User: The target is ferrous iron transport protein A from Gemmatimonas, possibly just one domain of it, and the binder is an antibody Fv with a heavy chain (HC) and a light chain (LC).
Target sequence: MLTATPVLETPRSLIDIHVGERVAVGAVLFDVVRDHCLSIGIQTGVVMRCECCTSRSVRLRRDDGMQIELDRVYAAFVEVQPLH
Starting Fv: VH: EVQLQESGPSLVKPSQTLSLTCSVTGDSITNNVWSWIRKFPGNKLEYMGYILNEEYTEYHPSLKSRISITRDTSKNQHYLQLSSVTTEDTATYYCANVQLGYWGEGTLVTVSA VL: DIVLTQSPATLSVTPGDSVSLSCRASQSVSNYLHWYQQKSHESPRLLIKYASILMSGIPSRFSGSGSGTDFTLSINSVETEDFGMYFCQQLWSEPSTFGGGTKLEIK

Structure prediction before any mutation:
């Protein structure tokens, strides 16, 4: 089991998470978005916590302390699974 | 619940511009990425493109010279324009989100003289 | 463009039969492969995402497998409601593309 939230919880994108939530990156759709996300430290398996959401971007912090700012439009293509 | 509904003319003459509207209810269009898909006679599906925001769209390469996808956040709508249509553009047109969990009902557009 | 080739084009079966539908990609799409069902006069319905994940509300007789270039949708004991068109789609590389479809029809 990849997470504690399998079929009963619908996977969310990065625009659907709440401040303070810790998530693991699942799928990143399309090569343009995947290349961009990789360049800023986001790829499948990365664990992050949501620090802030604005109308334009999502601010995330990886477990290693790296802070990431991602435009909400790209964030919609980044599927995540919540962690506890 | 998010719902999508296509609207626009069902008949367009060759060389004209096909214009369709997707009306979204149940969520703001700024919270998703919206796409257009069409189904030709013979059941072939084509992913036409999507809009990320006003500064970025992606289009199928075969359509890039004549397609435009735009949105109006105040009306909660997004739009398809396809210029210089021919009878080969006859299809059922669907709007959907990029994850394809939400589909409109589809609207048949016939291109005929 | 990544070409998805579905086979067979038509599959004629009796209710109760078990079937497998094939989707083959011209290059690897990892597991970024979705399966849809479309009945006459309806919008496509997502059955399986990411090759093997069954969507909520889809009967357990449906399952998906495969990765890379070869993918299979399986229906264990076909029911009368299952007849219609089945499409695969890849979302690995732009442009997203669909297979040509498999028609599942009553024998």
């Amino acid at each position: 089991m990849l997470t504690a939230t399998p079929v009963l919880e619908t996977p969310r994108s990065l625009i659907d998470i709440h401040v303070g939530e810790r998530v693991a990156v699942g799928a990143v759709l399309f090569d343009v978005v995947r290349d961009h996300c990789l360049s800023i430290g986001i790829q499948t398996g990365v664990v992050m916590r949501c620090e802030c959401c604005t109308s334009r971007s999502v601010r995330l912090r990886r477990d290693d302390g790296m802070q990431i700012e991602l435009d909400r439009v790209y964030a919609a293509f980044v599927e995540v699974q919540p962690l506890h | 619940e998010v719902q999508l509904q296509e609207s626009g003319p069902s008949l367009v003459k060759p060389s004209q511009t096909l214009s369709l509207t997707c009306s979204v209810t149940g969520d703001s269009i700024t919270n998703n990425v919206w796409s257009w898909i069409r189904k030709f006679p013979g059941n072939k599906l084509e992913y036409m493109g999507y809009i990320l925001n006003e500064e970025y769209t992606e289009y199928h390469p075969s359509l890039k010279s004549r397609i435009s996808i735009t949105r109006d956040t105040s009306k909660n709508q997004h739009y398809l324009q396809l210029s210089s249509v021919t009878t080969e553009d006859t299809a059922t047109y669907y709007c959907a989100n990029v994850q394809l969990g939400y589909w409109g009902e589809g609207t048949l557009v016939t291109v005929s003289a | 463009d990544i070409v998805l080739t579905q086979s067979p084009a038509t599959l004629s079966v009796t209710p109760g039969d078990s079937v497998s539908l094939s989707c083959r990609a011209s290059q690897s799409v990892s597991n970024y492969l979705h399966w849809y069902q479309q009945k006459s006069h309806e919008s496509p319905r997502l059955l399986i995402k990411y090759a093997s994940i069954l969507m909520s509300g889809i009967p357990s007789r449906f399952s998906g497998s495969g990765s890379g270039t070869d993918f299979t949708l399986s229906i264990n004991s076909v029911e009368t409601e299952d007849f219609g068109m089945y499409f695969c789609q890849q979302l690995w590389s732009e442009p997203s593309t669909f297979g040509g479809g498999t028609k599942l029809e009553i024998k």
Where does the binder sit?

Reply: On a largely greasy patch of the target built around Ala27, Val28, Leu29, Phe30, Val73 and Phe77, with charged Asp31, Arg34 and Glu79 among it. HC Val33, Tyr50, Leu52 and Val98 cover target Phe77; LC Tyr32, Tyr50, Leu91 and Trp92 cover the stretch from Ala27 to Arg34. Numbering simply runs along each chain as shown. Nothing here is measured: structures and binding effects alike are computational predictions.

User: Step one combines HC V33N and Y50W with LC Y32D and S93Y. Would you keep this variant or drop it?

Reply: Drop it; binding is predicted to suffer badly. In the template, HC Val33 and Tyr50 pack against target Phe77, LC Tyr32 covers Ala27 to Leu29, and LC Ser93 hydrogen-bonds to Asp31. The variant's complex can't be modelled reliably, so its new contacts can't be read. Putting polar Asn and charged Asp where greasy contacts were probably hurts.

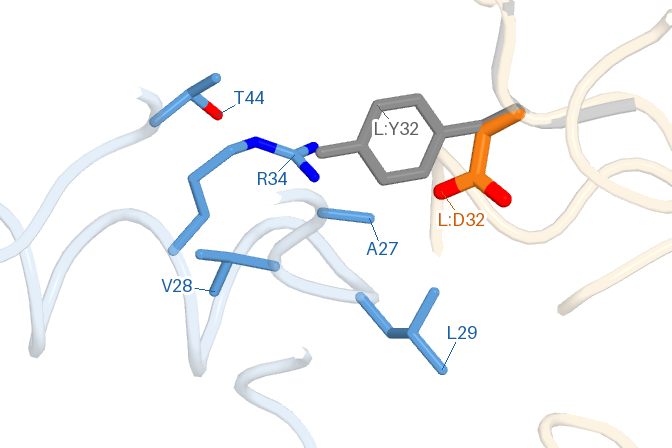
Close-up of LC Y32D laid onto the earlier pose: old side chain gray, new one orange, target Ala27, Val28, Leu29, Arg34 and Thr44 blue. Dashes in these pictures mark polar contacts in a single prediction; the description keeps to bonds found in a majority of the models.

User: From the same template, rate LC Y32E plus S93Q as positive, negative, or null for affinity.

Reply: Negative, by prediction. LC Tyr32 packs on target Ala27, Val28 and Leu29 and hydrogen-bonds to the backbone of Val28. Glu32 keeps only Leu29, though it gains a salt bridge with Arg34. LC Gln93 loses the hydrogen bond to Asp31. The new charge pair apparently doesn't repay the lost aromatic cover.

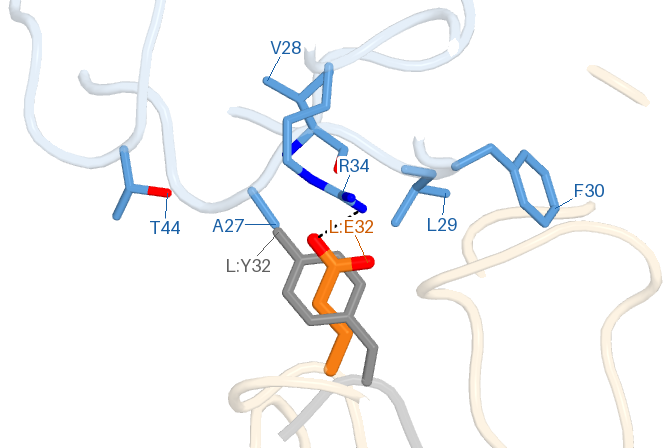
Close-up of LC Y32E near target Ala27, Val28, Leu29, Phe30, Arg34 and Thr44.

User: Next, LC E94M and S96Q, both in CDR-L3. Is the pair an upgrade over the template?

Reply: No, it's a sideways move in the predictions, so the template stays. Both residues pack on target Phe30 before and after. Met94 also removes a negative charge close to Asp31, yet no gain shows, perhaps because the packing is largely unchanged.

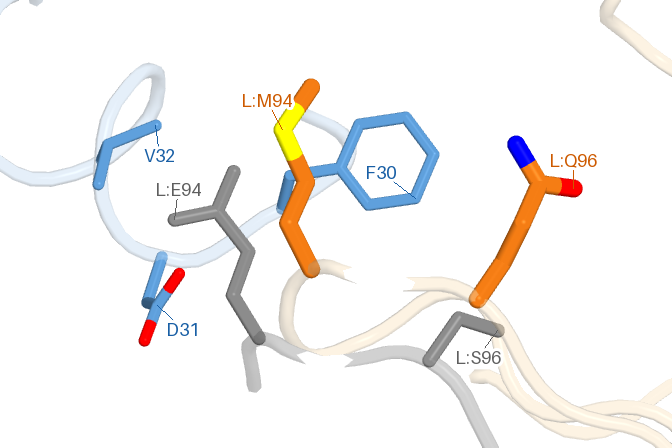
Close-up of LC E94M and S96Q near target Phe30, Asp31 and Val32.

User: So if I introduce HC N31Y, Y56V and E58R with LC L91F, does binding go down?

Reply: Yes, it's predicted to drop sharply. HC Tyr31 gains packing on target Arg72 and HC Val56 on Val73, while HC Arg58, like Glu58 before it, reaches nothing steadily. LC Phe91 keeps its backbone pairing with Phe30 but gives up Leu29. The whole pose shifts too, so the contacts don't single out a cause.

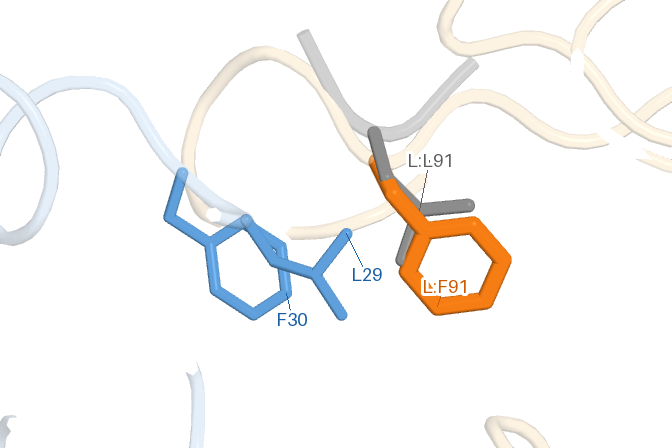
Close-up of LC L91F near target Leu29 and Phe30.

User: Is HC Y50F with LC W92D a neutral change as far as binding goes?

Reply: No, it's predicted to be detrimental. HC Phe50 still packs on target Phe77 but loses Phe30. LC Trp92 packs on Arg34 and bonds to it through its backbone; Asp92 swaps both for a salt bridge, keeping the backbone pairing with Asp31. Charge attraction alone may not replace the broad indole surface.

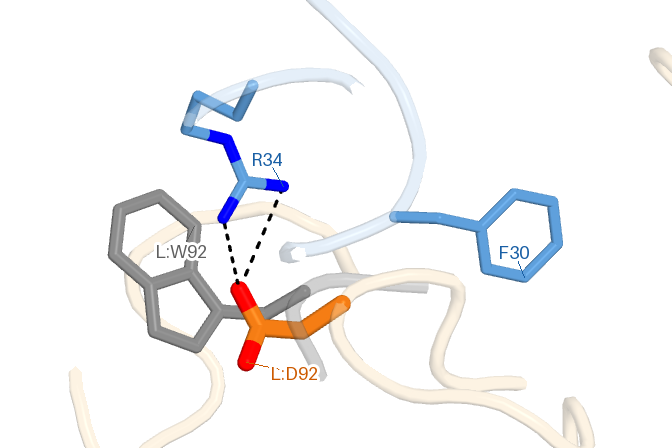
Close-up of LC W92D near target Phe30 and Arg34.

User: Now HC L100K and G101P, in CDR-H3, where neither original residue has a steady target contact. Keep or drop?

Reply: Keep it; binding is predicted to improve, and both mutations enter the template. HC Lys100 now packs on target Thr10, while Pro101 still touches nothing steadily. The pose shifts as well, so the gain can't be assigned to either mutation.

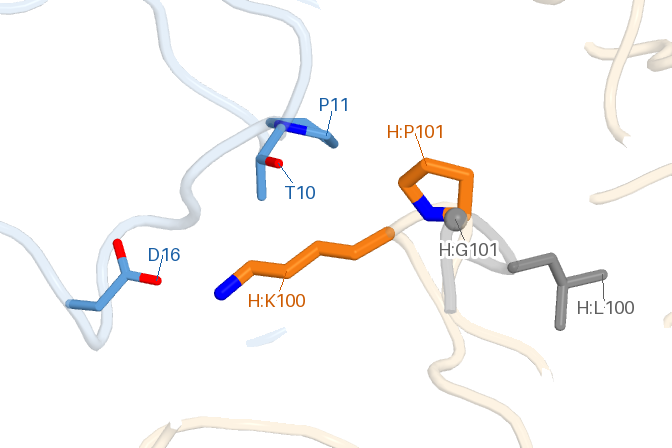
Close-up of HC L100K and G101P, with the old binder laid onto the new pose, near target Thr10, Pro11 and Asp16.

User: On that new template, rate HC Y50M plus Q99R for affinity.

Reply: Positive, by prediction, and both carry forward. HC Met50 packs on target Phe30 as well as Phe77, where Tyr50 now has only Phe77. HC Gln99 makes just slight contacts; Arg99 forms salt bridges with Asp16 and Glu79, hydrogen-bonds to the backbones of Pro11 and Ala76, and packs on Ser13, Leu29 and Glu79. A long, positive side chain plausibly suits this acid-flanked pocket.

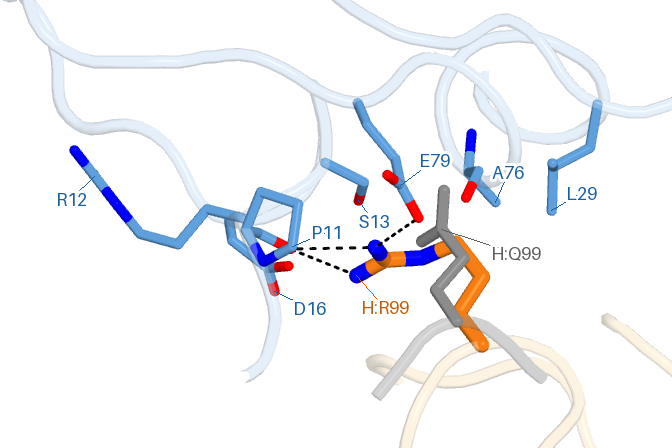
Close-up of HC Q99R near target Pro11, Arg12, Ser13, Asp16, Leu29, Ala76 and Glu79.

User: Is HC L52W with LC Y50H an upgrade over this template?

Reply: No, it's a predicted downgrade. HC Trp52 actually adds target Ile15 and Arg72 to the Val73 and Ala76 that Leu52 covers. LC His50 keeps the hydrogen bond to Glu79 and packing on Ala27, but no longer packs on Leu29 or Glu79. That smaller surface may outweigh the gain, though the two mutations aren't separated.

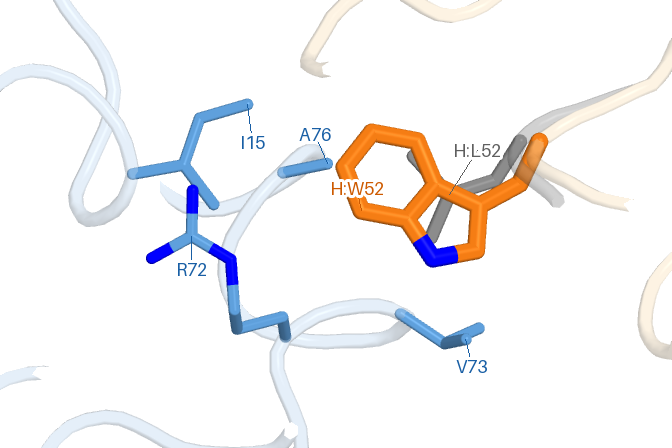
Close-up of HC L52W near target Ile15, Arg72, Val73 and Ala76.

User: If I introduce LC Y50K and W92H, does binding go down?

Reply: Yes, a large drop is predicted. LC Lys50 retains only target Ala27 and loses the hydrogen bond to Glu79. LC His92 hydrogen-bonds to Asp31 and Arg34 but no longer packs on Arg34, and HC Arg99 lets go of its packing on Leu29 and Glu79. Losing two large aromatic surfaces at once is a likely reason.

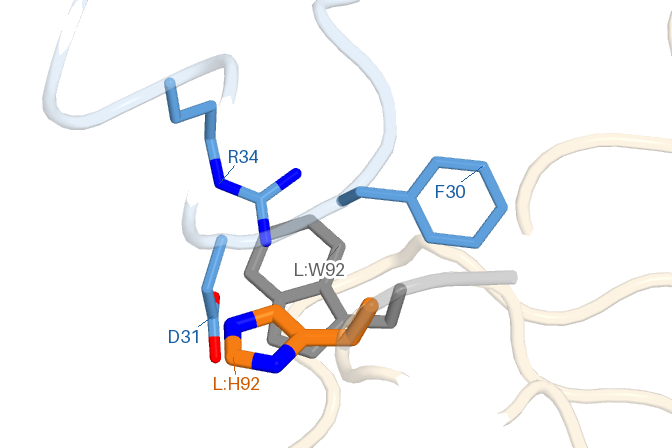
Close-up of LC W92H near target Phe30, Asp31 and Arg34.

User: Is the set HC L52F and R99N with LC L91I and S93G neutral for binding?

Reply: No, it's predicted to be strongly detrimental. HC Phe52 gains target Ile15 and Arg72, and LC Ile91 keeps Leu91's contacts. But HC Asn99 holds only the backbone of Ala76, and LC Gly93 loses the hydrogen bond to Asp31. The missing Arg99 salt bridges are the likeliest cost.

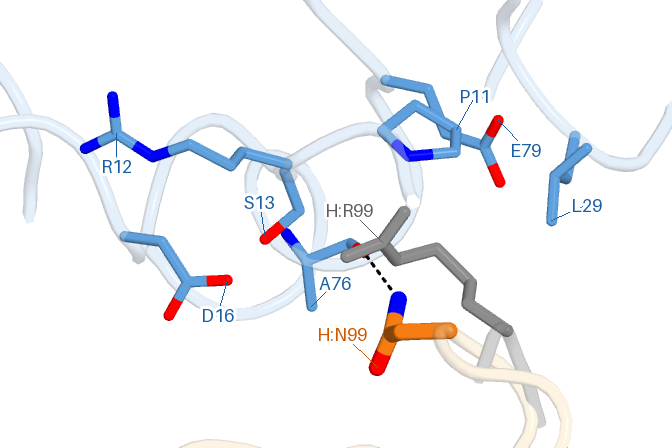
Close-up of HC R99N near target Pro11, Arg12, Ser13, Asp16, Leu29, Ala76 and Glu79.

User: HC V33P with LC E94Q: keep or drop?

Reply: Either way; binding isn't predicted to shift, and the template stands. HC Pro33 still packs on target Phe77. LC Gln94 still packs on Phe30 and adds a backbone hydrogen bond to Asp31. Elsewhere HC Asn31 gains Ile15 while HC Met50 loses Phe30, so gains and losses may roughly cancel.

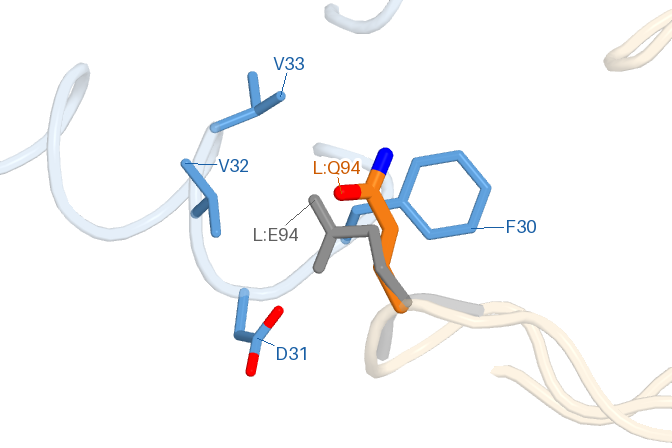
Close-up of LC E94Q near target Phe30, Asp31, Val32 and Val33.

User: Rate LC S93N with S96D.

Reply: Negative, and strongly so in the predictions. LC Asn93 packs on target Asp31 but loses Ser93's hydrogen bond to it; LC Asp96 packs on Phe30. Away from the mutations, HC Arg99 loses its salt bridge with Glu79. That lost charge pair may contribute, but the contacts don't show why the mutations cause it.

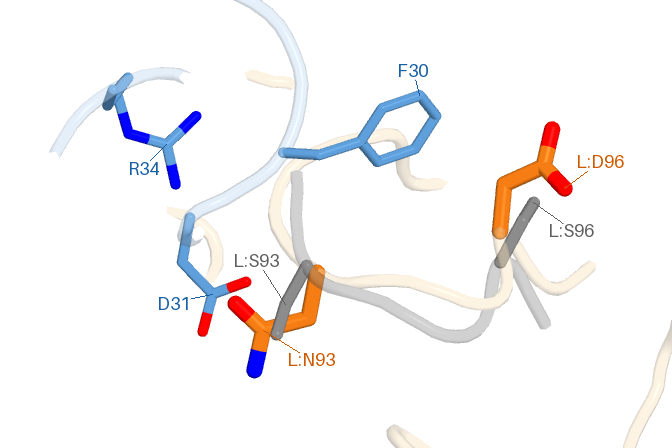
Close-up of LC S93N and S96D near target Phe30, Asp31 and Arg34.

User: Is HC N53G and R99F with LC I53V and L91I an upgrade?

Reply: No, it's a large predicted downgrade. HC Phe99 packs on target Ser13, Leu29, Ala76, Phe77 and Glu79, but can't replace Arg99's salt bridges or hydrogen bonds. LC Ile91 loses Phe30, including the backbone pairing; HC Gly53 and LC Val53 have no steady contact. Greasy bulk seems a poor substitute for positive charge beside Asp16 and Glu79.

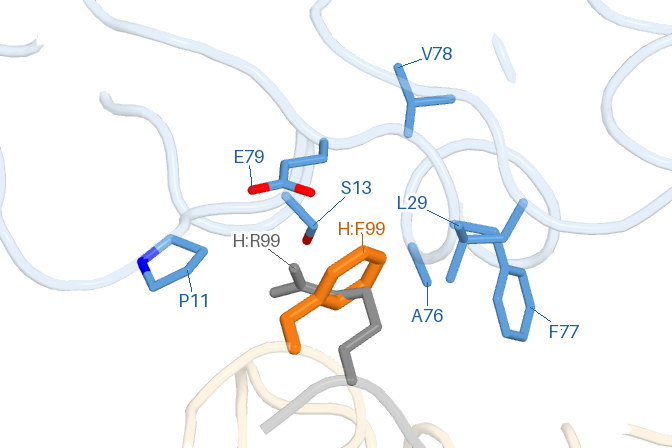
Close-up of HC R99F near target Pro11, Ser13, Leu29, Ala76, Phe77, Val78 and Glu79.

User: If I introduce HC L52F, T57I and E58H with LC S93D, does binding go down?

Reply: No, it's predicted to go up, and all four join the template. HC Phe52 packs on target Ile15, Arg72, Val73 and Ala76, two more than Leu52. LC Asp93 trades a hydrogen bond to Asp31 for a salt bridge with Arg34, despite sitting near Asp31's like charge. HC Ile57 and His58 touch nothing steadily. The wider aromatic cover may help, but no mutation is isolated.

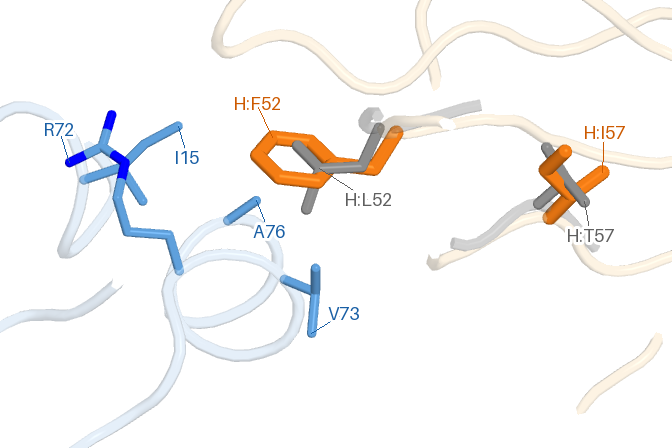
Close-up of HC L52F and T57I near target Ile15, Arg72, Val73 and Ala76.

User: Is HC M50I with LC Y50E, S56H and D93Y neutral on this template?

Reply: No, it's predicted to be detrimental. HC Ile50 loses target Phe30. LC Glu50 gives up Tyr50's packing and hydrogen bond and sits near Glu79, so like charges probably repel. LC His56 moves from Glu9 to Val7, and LC Tyr93 loses the salt bridge with Arg34. LC Lys49 gains one with Glu79, evidently not enough.

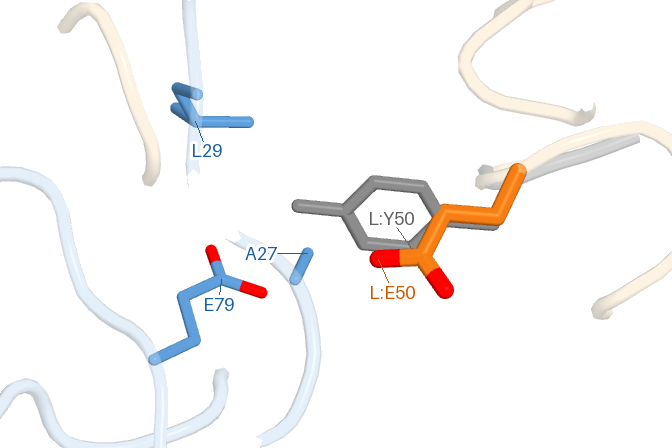
Close-up of LC Y50E near target Ala27, Leu29 and Glu79.

User: Which design is best overall, and what does this target want from a binder?

Reply: The best is the template from the step that added HC F52, I57 and H58 and LC D93, predicted to bind far better than the start.
Final Fv: VH: EVQLQESGPSLVKPSQTLSLTCSVTGDSITNNVWSWIRKFPGNKLEYMGMIFNEEYIHYHPSLKSRISITRDTSKNQHYLQLSSVTTEDTATYYCANVRKPYWGEGTLVTVSA VL: DIVLTQSPATLSVTPGDSVSLSCRASQSVSNYLHWYQQKSHESPRLLIKYASILMSGIPSRFSGSGSGTDFTLSINSVETEDFGMYFCQQLWDEPSTFGGGTKLEIK

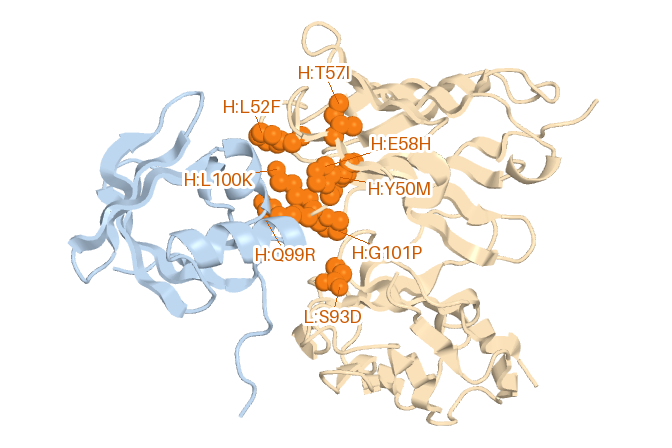
The whole final complex, target pale blue and binder pale orange, with side chains that differ from the start as orange spheres.

User: And the lessons by position?

Reply: The predictions favor a long, positive side chain at HC 99, set between target Asp16 and Glu79; Asn and Phe there both came in sets that fell far behind. They favor aromatics at LC 32, 50 and 92, over Ala27 to Leu29, Glu79 and Arg34: every polar or charged replacement tried came in a losing set. HC 50 does best with flexible, greasy Met reaching Phe30 and Phe77. HC 52 can take Phe against Ile15 and Val73, though it also appeared in a losing set. LC 93 accepts Asp facing Arg34, and LC 94 tolerates Met or Gln over Phe30. Avoid giving up aromatic cover for a lone charge, and avoid an acid at LC 50 beside Glu79. Since mutations always came in groups, treat each lesson as a lead, not a proof.